# Minibinder variants against a halobacterial output domain

The target is a halobacterial output domain-containing protein from Halorubrum, and the sequence used may represent a single domain of it. Its binding site combines a helical surface with the edge of a β-strand.

Target sequence: MDTQNTPDETAPVYKVDLNEANDRSTSQIVVESIADLTDREPEDLEPLWDYVDPEALNSFVAHAADASTPCRLAFRYQGYTVEIVENRWLRLVPDGDGSSSTNA

Starting binder, 91 residues: SPKYVRVMPVEEAIEEFKKKNVPIKVELGGKTLTGILKIPDPKIVENLLRYPNIEIEILFKAKDEKGKEVILRLRIISEDGEAKIIIEQIN

Modelled complex:
Amino acid sequence: MDTQNTPDETAPVYKVDLNEANDRSTSQIVVESIADLTDREPEDLEPLWDYVDPEALNSFVAHAADASTPCRLAFRYQGYTVEIVENRWLRLVPDGDGSSSTNA
Amino acid sequence: SPKYVRVMPVEEAIEEFKKKNVPIKVELGGKTLTGILKIPDPKIVENLLRYPNIEIEILFKAKDEKGKEVILRLRIISEDGEAKIIIEQIN
């Protein structure tokens, strides 16, 4: 299997194509994706608005799609770094210690 | 690759980037690069930067001293009341 050699030294990355989420806002996708990844219900997560303005997040994504200027946004939420890249992709990167194989 | 870095209180960064057109002049790699950073909606940027642990990245065009076009990446990293502004050439 020629799996590209893990592009980033084996750190797991979850990606969502925002263009294929036709009935959900970006803020909703963030919460629902992390709930699914952590086997929790969305209402059991910390409120997103404690970590980012959800309306600003949604507007940033919508505005970036219309503009010719590529933009990226990142913030931390529920143990993940949440990234919006290429005006299209939501990436969820665990903040964890990719070195959970112990530092000391 | 060389990077231009400034650190300032978040409130100063908001004030600097709270407008649609921000003139940028930086020295990178022995060259002076100038351009206009166009911010799609300054209010959105302001509302994002009021939160801790936010990173915004914007690509924009600039020119070197000979008028050659280059692409710069601006990153604004907000953390604990401070903003780090990082600019680097990506092409």

On the target, the helical side runs from Trp49 to His63, and Pro70 leads into a strand spanning Cys71 to Arg76. The binder's fourth strand pairs with this edge through the backbones of Glu55, Glu57 and Leu59. Its second helix sets Ile44 and Leu48 against target Ala56 and Phe60, and binder Tyr51 follows in a loop.

All structures and outcomes here are computed predictions, untested by experiment. Each mutant is built on the working design, the best so far, which at first is the starting binder.

## 1. Y51F/E57P

Flagging Y51F/E57P: predicted to bind far more loosely than the working design. Binder Phe51 lacks the hydroxyl that bonded to the backbone of target Trp49. Binder Pro57 keeps a backbone hydrogen bond to target Arg72, but that arginine loses its salt bridges to binder positions 55 and 57. Proline has no amide hydrogen and may strain the paired strand, though this mutant cannot separate the substitutions.

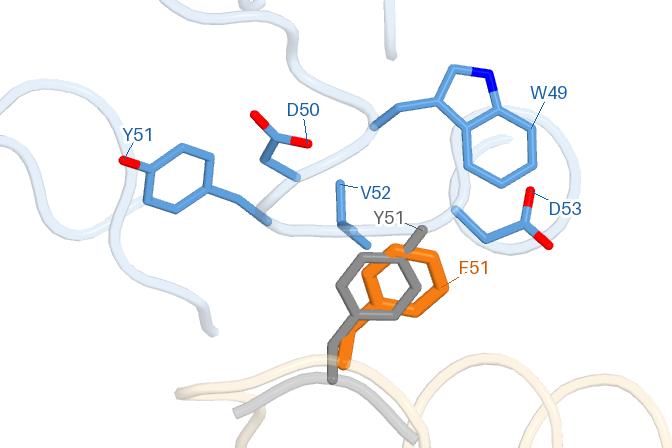
Y51F beside target Trp49 to Asp53, with the old side chain in gray, the new one in orange and target residues in blue. These views use one predicted model apiece and draw its polar contacts as dashes; a bond that most other predictions lack is treated as absent in the text.

## 2. I56P/I58V

Logged I56P/I58V. Predicted affinity for the target: much worse. In the binder's fourth strand, Val58 still rests on target Cys71, while Pro56 gives up the isoleucine's faint contact with target Phe60. Binder Leu48 also leaves that ring, and binder Glu55 loses its salt bridge. A strand distorted by proline is a plausible cause, with the smaller valine perhaps contributing.

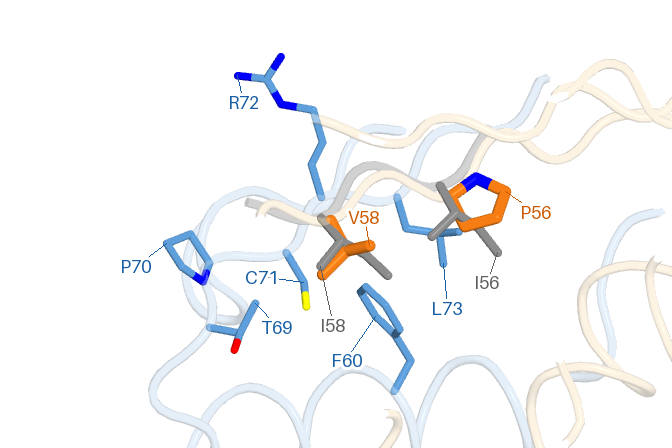
I56P and I58V with target Phe60 and Thr69 to Leu73.

## 3. I56D

The I56D mutant's modelled grip on the target is far looser than the working design's. Binder Ile56 only grazes target Phe60, Arg72 and Leu73, yet with aspartate there the binder cannot be placed reliably. A charge is probably costly beside this hydrophobic patch, and the isoleucine may also support the binder's own fold.

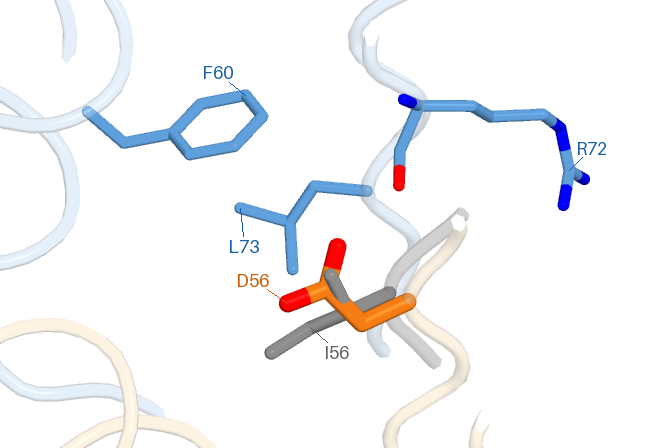
I56D with target Phe60, Arg72 and Leu73.

## 4. Y51N

Flagging Y51N: expected to be looser than the working design. The binder's tyrosine lies along the target from Trp49 to Asp53. Asparagine finds hydrogen bonds to the backbone of target Val52 and Asp53 but no longer reaches target Trp49 or Asp50. The new polar bonds apparently cannot replace the broad surface of a ring.

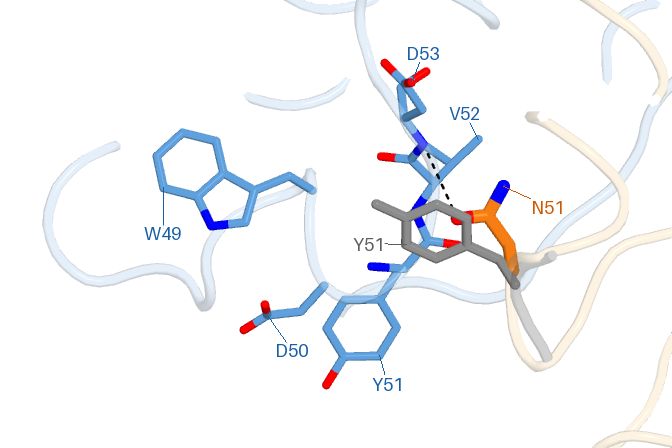
Y51N alongside target Trp49 to Asp53.

## 5. I54S/E55S

Logged I54S/E55S. Computed affinity: sharply reduced. Binder Ile54 sits against target Val52 and Phe75, whereas serine merely brushes target Ala74 and Phe75. Binder Ser55 retains the backbone bond to target Ala74 but cannot form the salt bridge to target Arg72. The binder shifts, drawing its Leu48 away from target Ala56 and Phe60. Lost hydrophobic bulk and lost charge could both be responsible.

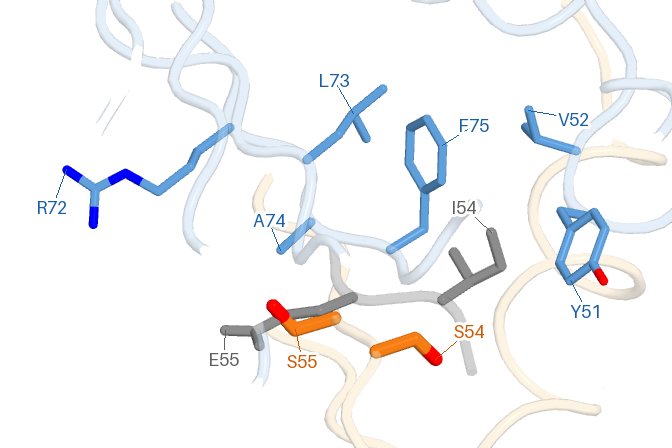
I54S and E55S with target Tyr51, Val52 and Arg72 to Phe75.

## 6. L48F

The L48F mutant's predicted grip is about as tight as before. From the binder's second helix, leucine contacts target Ala56, Phe60 and Leu73. Phenylalanine keeps these and adds target Val52 and Leu57. The patch seems to have room for a larger hydrophobic group without rewarding it, and leucine stays.

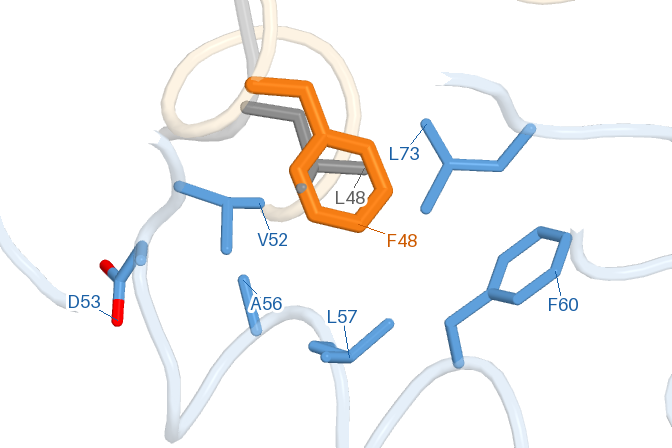
L48F among target Val52, Ala56, Leu57, Phe60 and Leu73.

## 7. Y51V

Flagging Y51V: modelled as much looser than the working design. Of the stretch covered by the binder's tyrosine, valine reaches only target Val52, and binder Leu48 loses target Leu73. Hydrophobicity alone appears insufficient in this loop, where a short, branched side chain cannot span the surface.

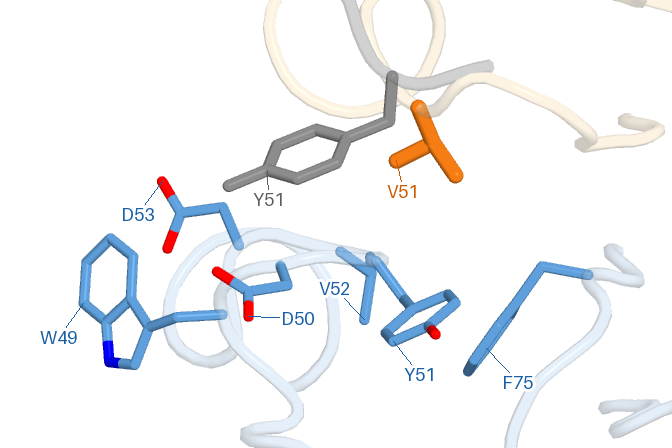
Y51V with target Trp49 to Asp53 and Phe75.

## 8. L48K

Logged L48K. Expected affinity for the target: worsened. Lysine makes no lasting target contact where leucine met Ala56, Phe60 and Leu73, and binder Tyr51 stops resting on target Trp49 and Asp53. New hydrogen bonds from binder Asp41 and Asn47 do not make up the difference. The charged side chain probably prefers solvent to this nonpolar patch.

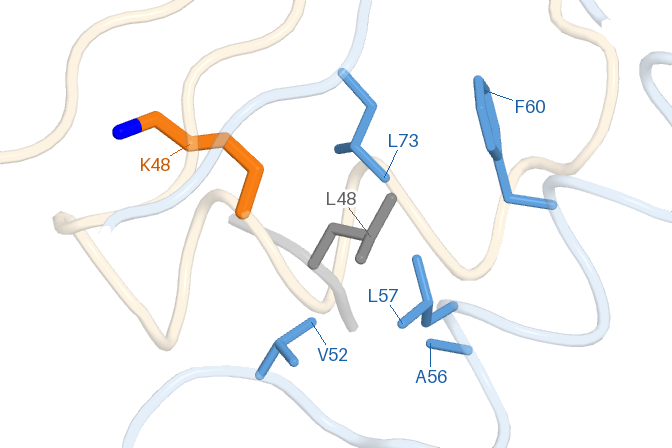
L48K with target Val52, Ala56, Leu57, Phe60 and Leu73.

## 9. L48F/E82F

The computed grip of L48F/E82F is essentially no tighter or looser than the working design's. Binder Phe48 again extends to target Val52 and Leu57. Position 82, in the binder's sixth strand, has no persistent target contact as either glutamate or phenylalanine. The result matches L48F alone, suggesting that E82F adds little, and neither is kept.

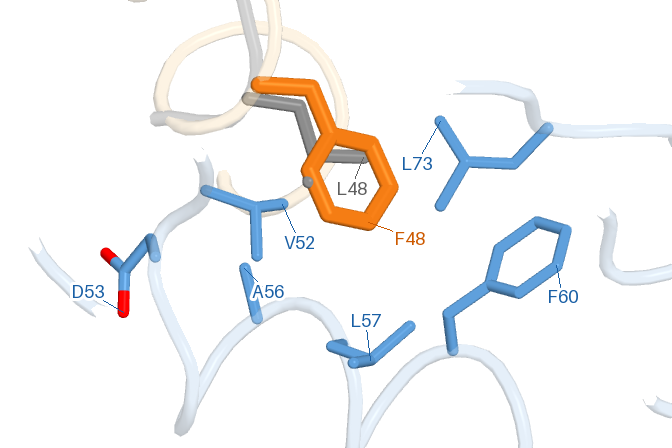
L48F in the double mutant, with target Val52, Ala56, Leu57, Phe60 and Leu73.

## 10. P40S/P52F

Flagging P40S/P52F: predicted to be looser than the working design. Binder Pro40 leans on target His63, which serine hardly reaches. Binder position 52 only skims target Tyr51 with either side chain, but the adjacent binder Tyr51 loses its packing against target Trp49. Either proline may help hold its loop in shape.

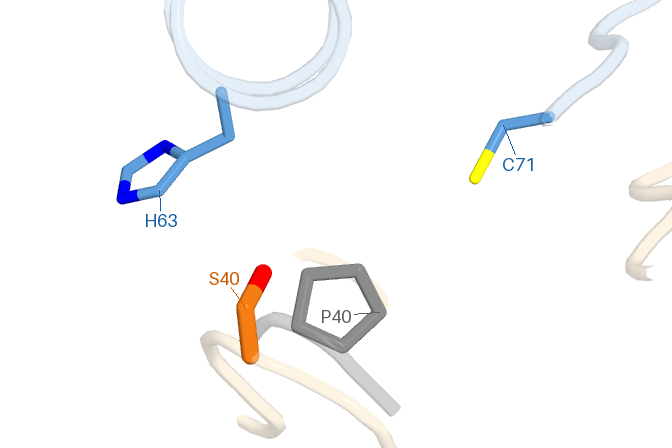
P40S near target His63 and Cys71.

## 11. N47Y

Logged N47Y. Modelled affinity: maintained. At this position in the binder's second helix, asparagine and tyrosine both make only glancing contact with target Asp53 and Ala56. Binder Asp41 gains a hydrogen bond to target His63 without evident benefit. The position seems peripheral, and the starting binder remains the working design.

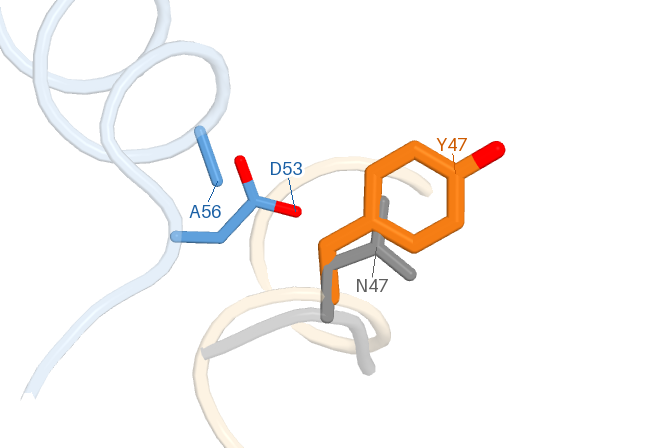
N47Y beside target Asp53 and Ala56.

## 12. L59T

The L59T mutant's predicted grip on the target is tighter than before. Like leucine, threonine lies against target Pro70 and shares a backbone hydrogen bond with it, so the contacts do not explain the gain. Threonine's preference for β-strands might steady this part of the binder's fourth strand. L59T is carried forward into the working design.

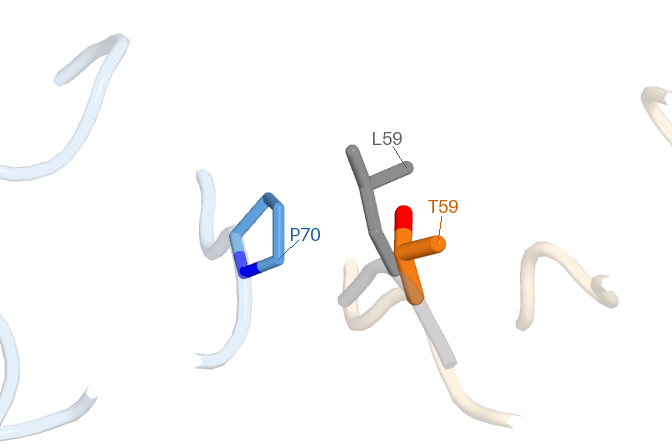
L59T next to target Pro70.

## 13. E57T

Flagging E57T: in the prediction, probably indistinguishable from the working design. With L59T present, binder Glu57 has a backbone bond and packing contact with target Arg72, but no salt bridge. Threonine preserves both interactions, so a negative charge seems dispensable here. The substitution is not retained.

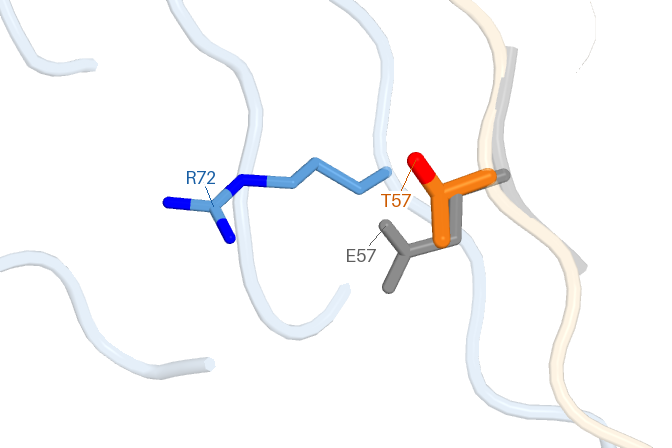
E57T opposite target Arg72.

## 14. I54M/E57Y

Logged I54M/E57Y. Predicted affinity: greatly worsened. Binder Met54 keeps the isoleucine's contacts with target Val52 and Phe75 and adds target Leu73, while binder Tyr57 meets target Arg72 much as glutamate does. Binder Tyr51 loses its packing on target Trp49. These modest changes do not account for so large a drop, and neither substitution can be singled out.

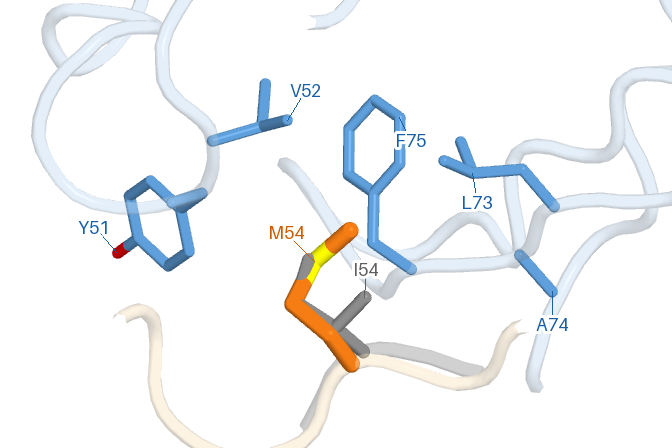
I54M with target Tyr51, Val52 and Leu73 to Phe75.

## 15. Y51F

The Y51F mutant's expected grip is about the same as the working design's. Phenylalanine drops the hydrogen bond to the backbone of target Trp49 but still covers the target from Trp49 to Asp53. Set beside asparagine and valine, this suggests that the ring matters more than the hydroxyl. It also points toward proline in mutant 1, although that design lacks L59T. Tyrosine stays.

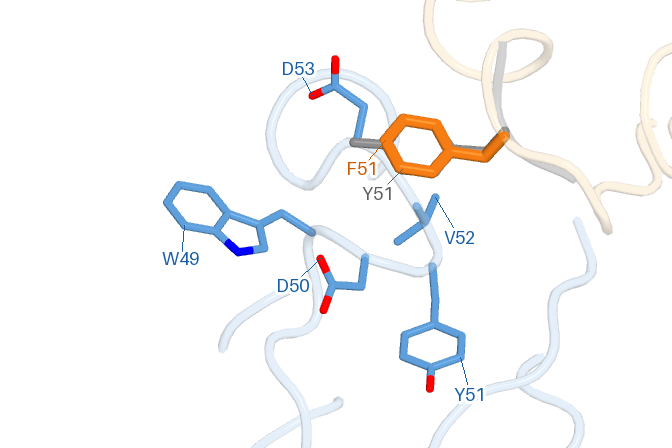
Y51F along target Trp49 to Asp53.

## 16. I56T

Flagging I56T: computed to be far looser than the working design. Threonine makes a hydrogen bond to the backbone of target Arg72, where isoleucine only lightly touches target Arg72 and Leu73. Together with the aspartate result, this implies that binder position 56 needs nonpolar bulk, however slight its direct contact.

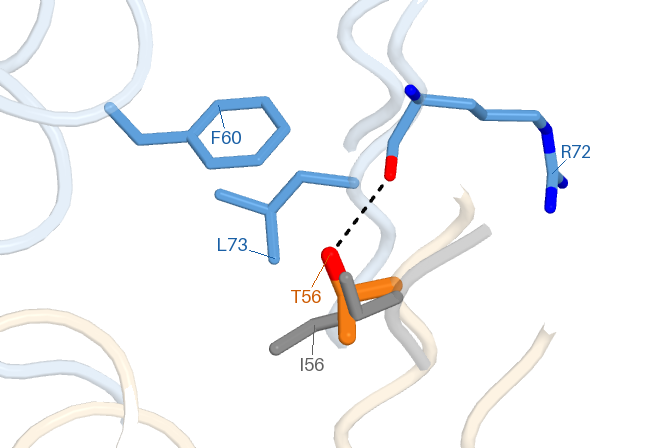
I56T with target Phe60, Arg72 and Leu73.

## 17. E57I

Logged E57I. Modelled affinity for the target: lower. Isoleucine retains the glutamate's backbone bond and packing with target Arg72, leaving the decline unexplained by contacts. Threonine is also β-branched and is tolerated, so the difficulty may be a larger, wholly nonpolar group beside the arginine.

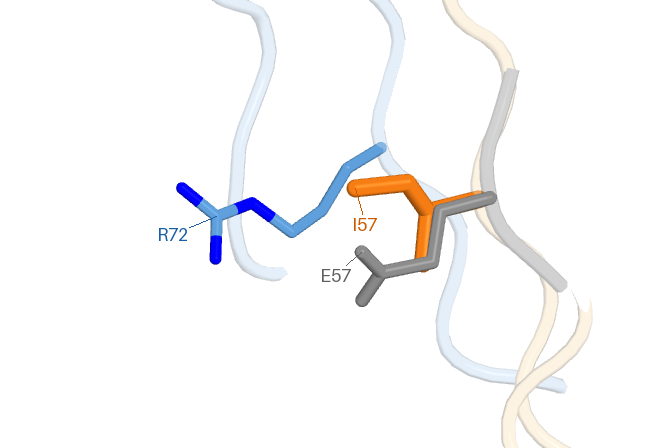
E57I facing target Arg72.

## 18. L48K/E57D

The predicted grip of L48K/E57D is much looser than the working design's. Binder Lys48 again abandons target Ala56, Phe60 and Leu73, and binder Ile44 slips off target Ser59 and His63. Binder Asp57 keeps the backbone bond to target Arg72 and adds a salt bridge, which does not rescue the pair. The lysine is unfavorable alone, while the aspartate's share is unresolved.

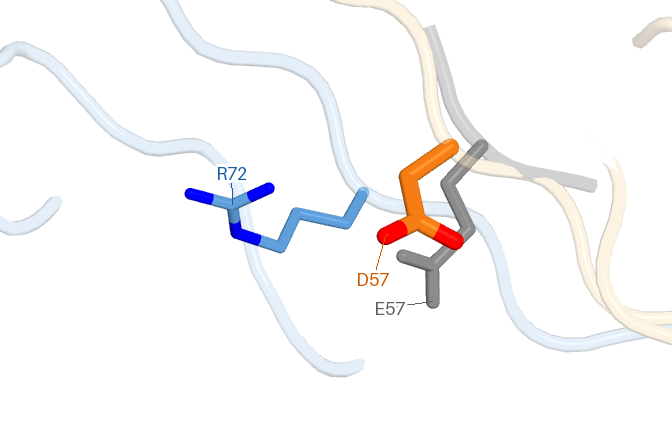
E57D beside target Arg72.

## 19. I44A/I58F

Flagging I44A/I58F: predicted to bind far more tightly than the working design. On the binder's strand, Ile58 contacts target Cys71, while Phe58 also reaches target Phe60 and Thr69. On its helix, Ala44 gives up target Ser59 and His63, keeps target Phe60 and picks up target Ala56. Binder Asp41 now hydrogen-bonds to target Ser59 and His63, and binder Pro40 meets target Ala67.

The smaller helix residue may make room for the new ring and let the loop settle closer. Neither substitution is tested alone, so the gain belongs to the pair, and both are carried forward.

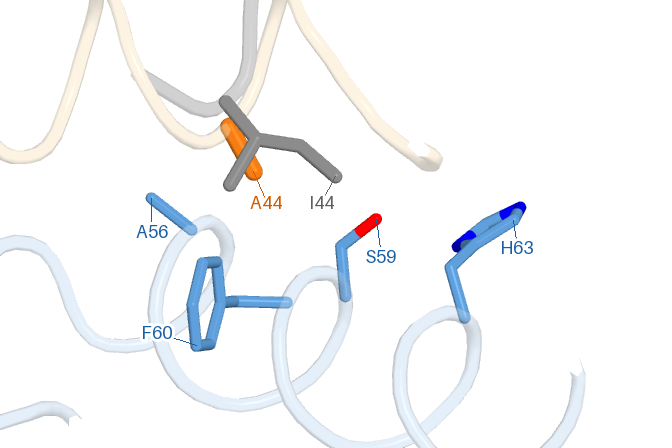
I44A with target Ala56, Ser59, Phe60 and His63.

## The final design

The best design overall is I44A/I58F/L59T. Its interface is modelled with confidence, and it is predicted to bind far better than the starting binder.

Final sequence: SPKYVRVMPVEEAIEEFKKKNVPIKVELGGKTLTGILKIPDPKAVENLLRYPNIEIEFTFKAKDEKGKEVILRLRIISEDGEAKIIIEQIN

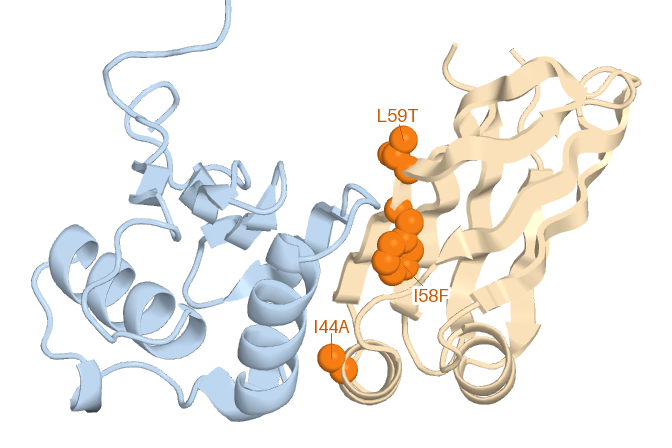
The whole final complex, with the target in pale blue, the binder in pale orange and the I44A, I58F and L59T side chains as orange spheres.

## What this target wants from a binder

The predictions favor a binder strand paired with the backbone of target Pro70, Arg72 and Ala74, beside a hydrophobic cluster around target Phe60. In the binder, that cluster does best with small Ala44 and aromatic Phe58 together, leucine or phenylalanine at 48, and isoleucine at 56.

On one flank, they favor an aromatic ring at binder position 51 to span target Trp49 to Asp53, with binder Ile54 retained against target Val52 and Phe75. On the other, the best model has binder Pro40 and Asp41 engaging target His63. Along the binder's strand, threonine is preferred to leucine at 59, glutamate or threonine suits 57, and Glu55 pairs with the charge of target Arg72.

The predictions disfavor lysine at binder position 48, small side chains at 51, polar ones at 56 and isoleucine at 57. Mutants that put proline into the paired strand, replace binder Ile54 or remove the loop prolines at 40 and 52 also fare poorly, though each involves paired substitutions. An added hydrogen bond or salt bridge is not expected to compensate for lost hydrophobic fit at this site.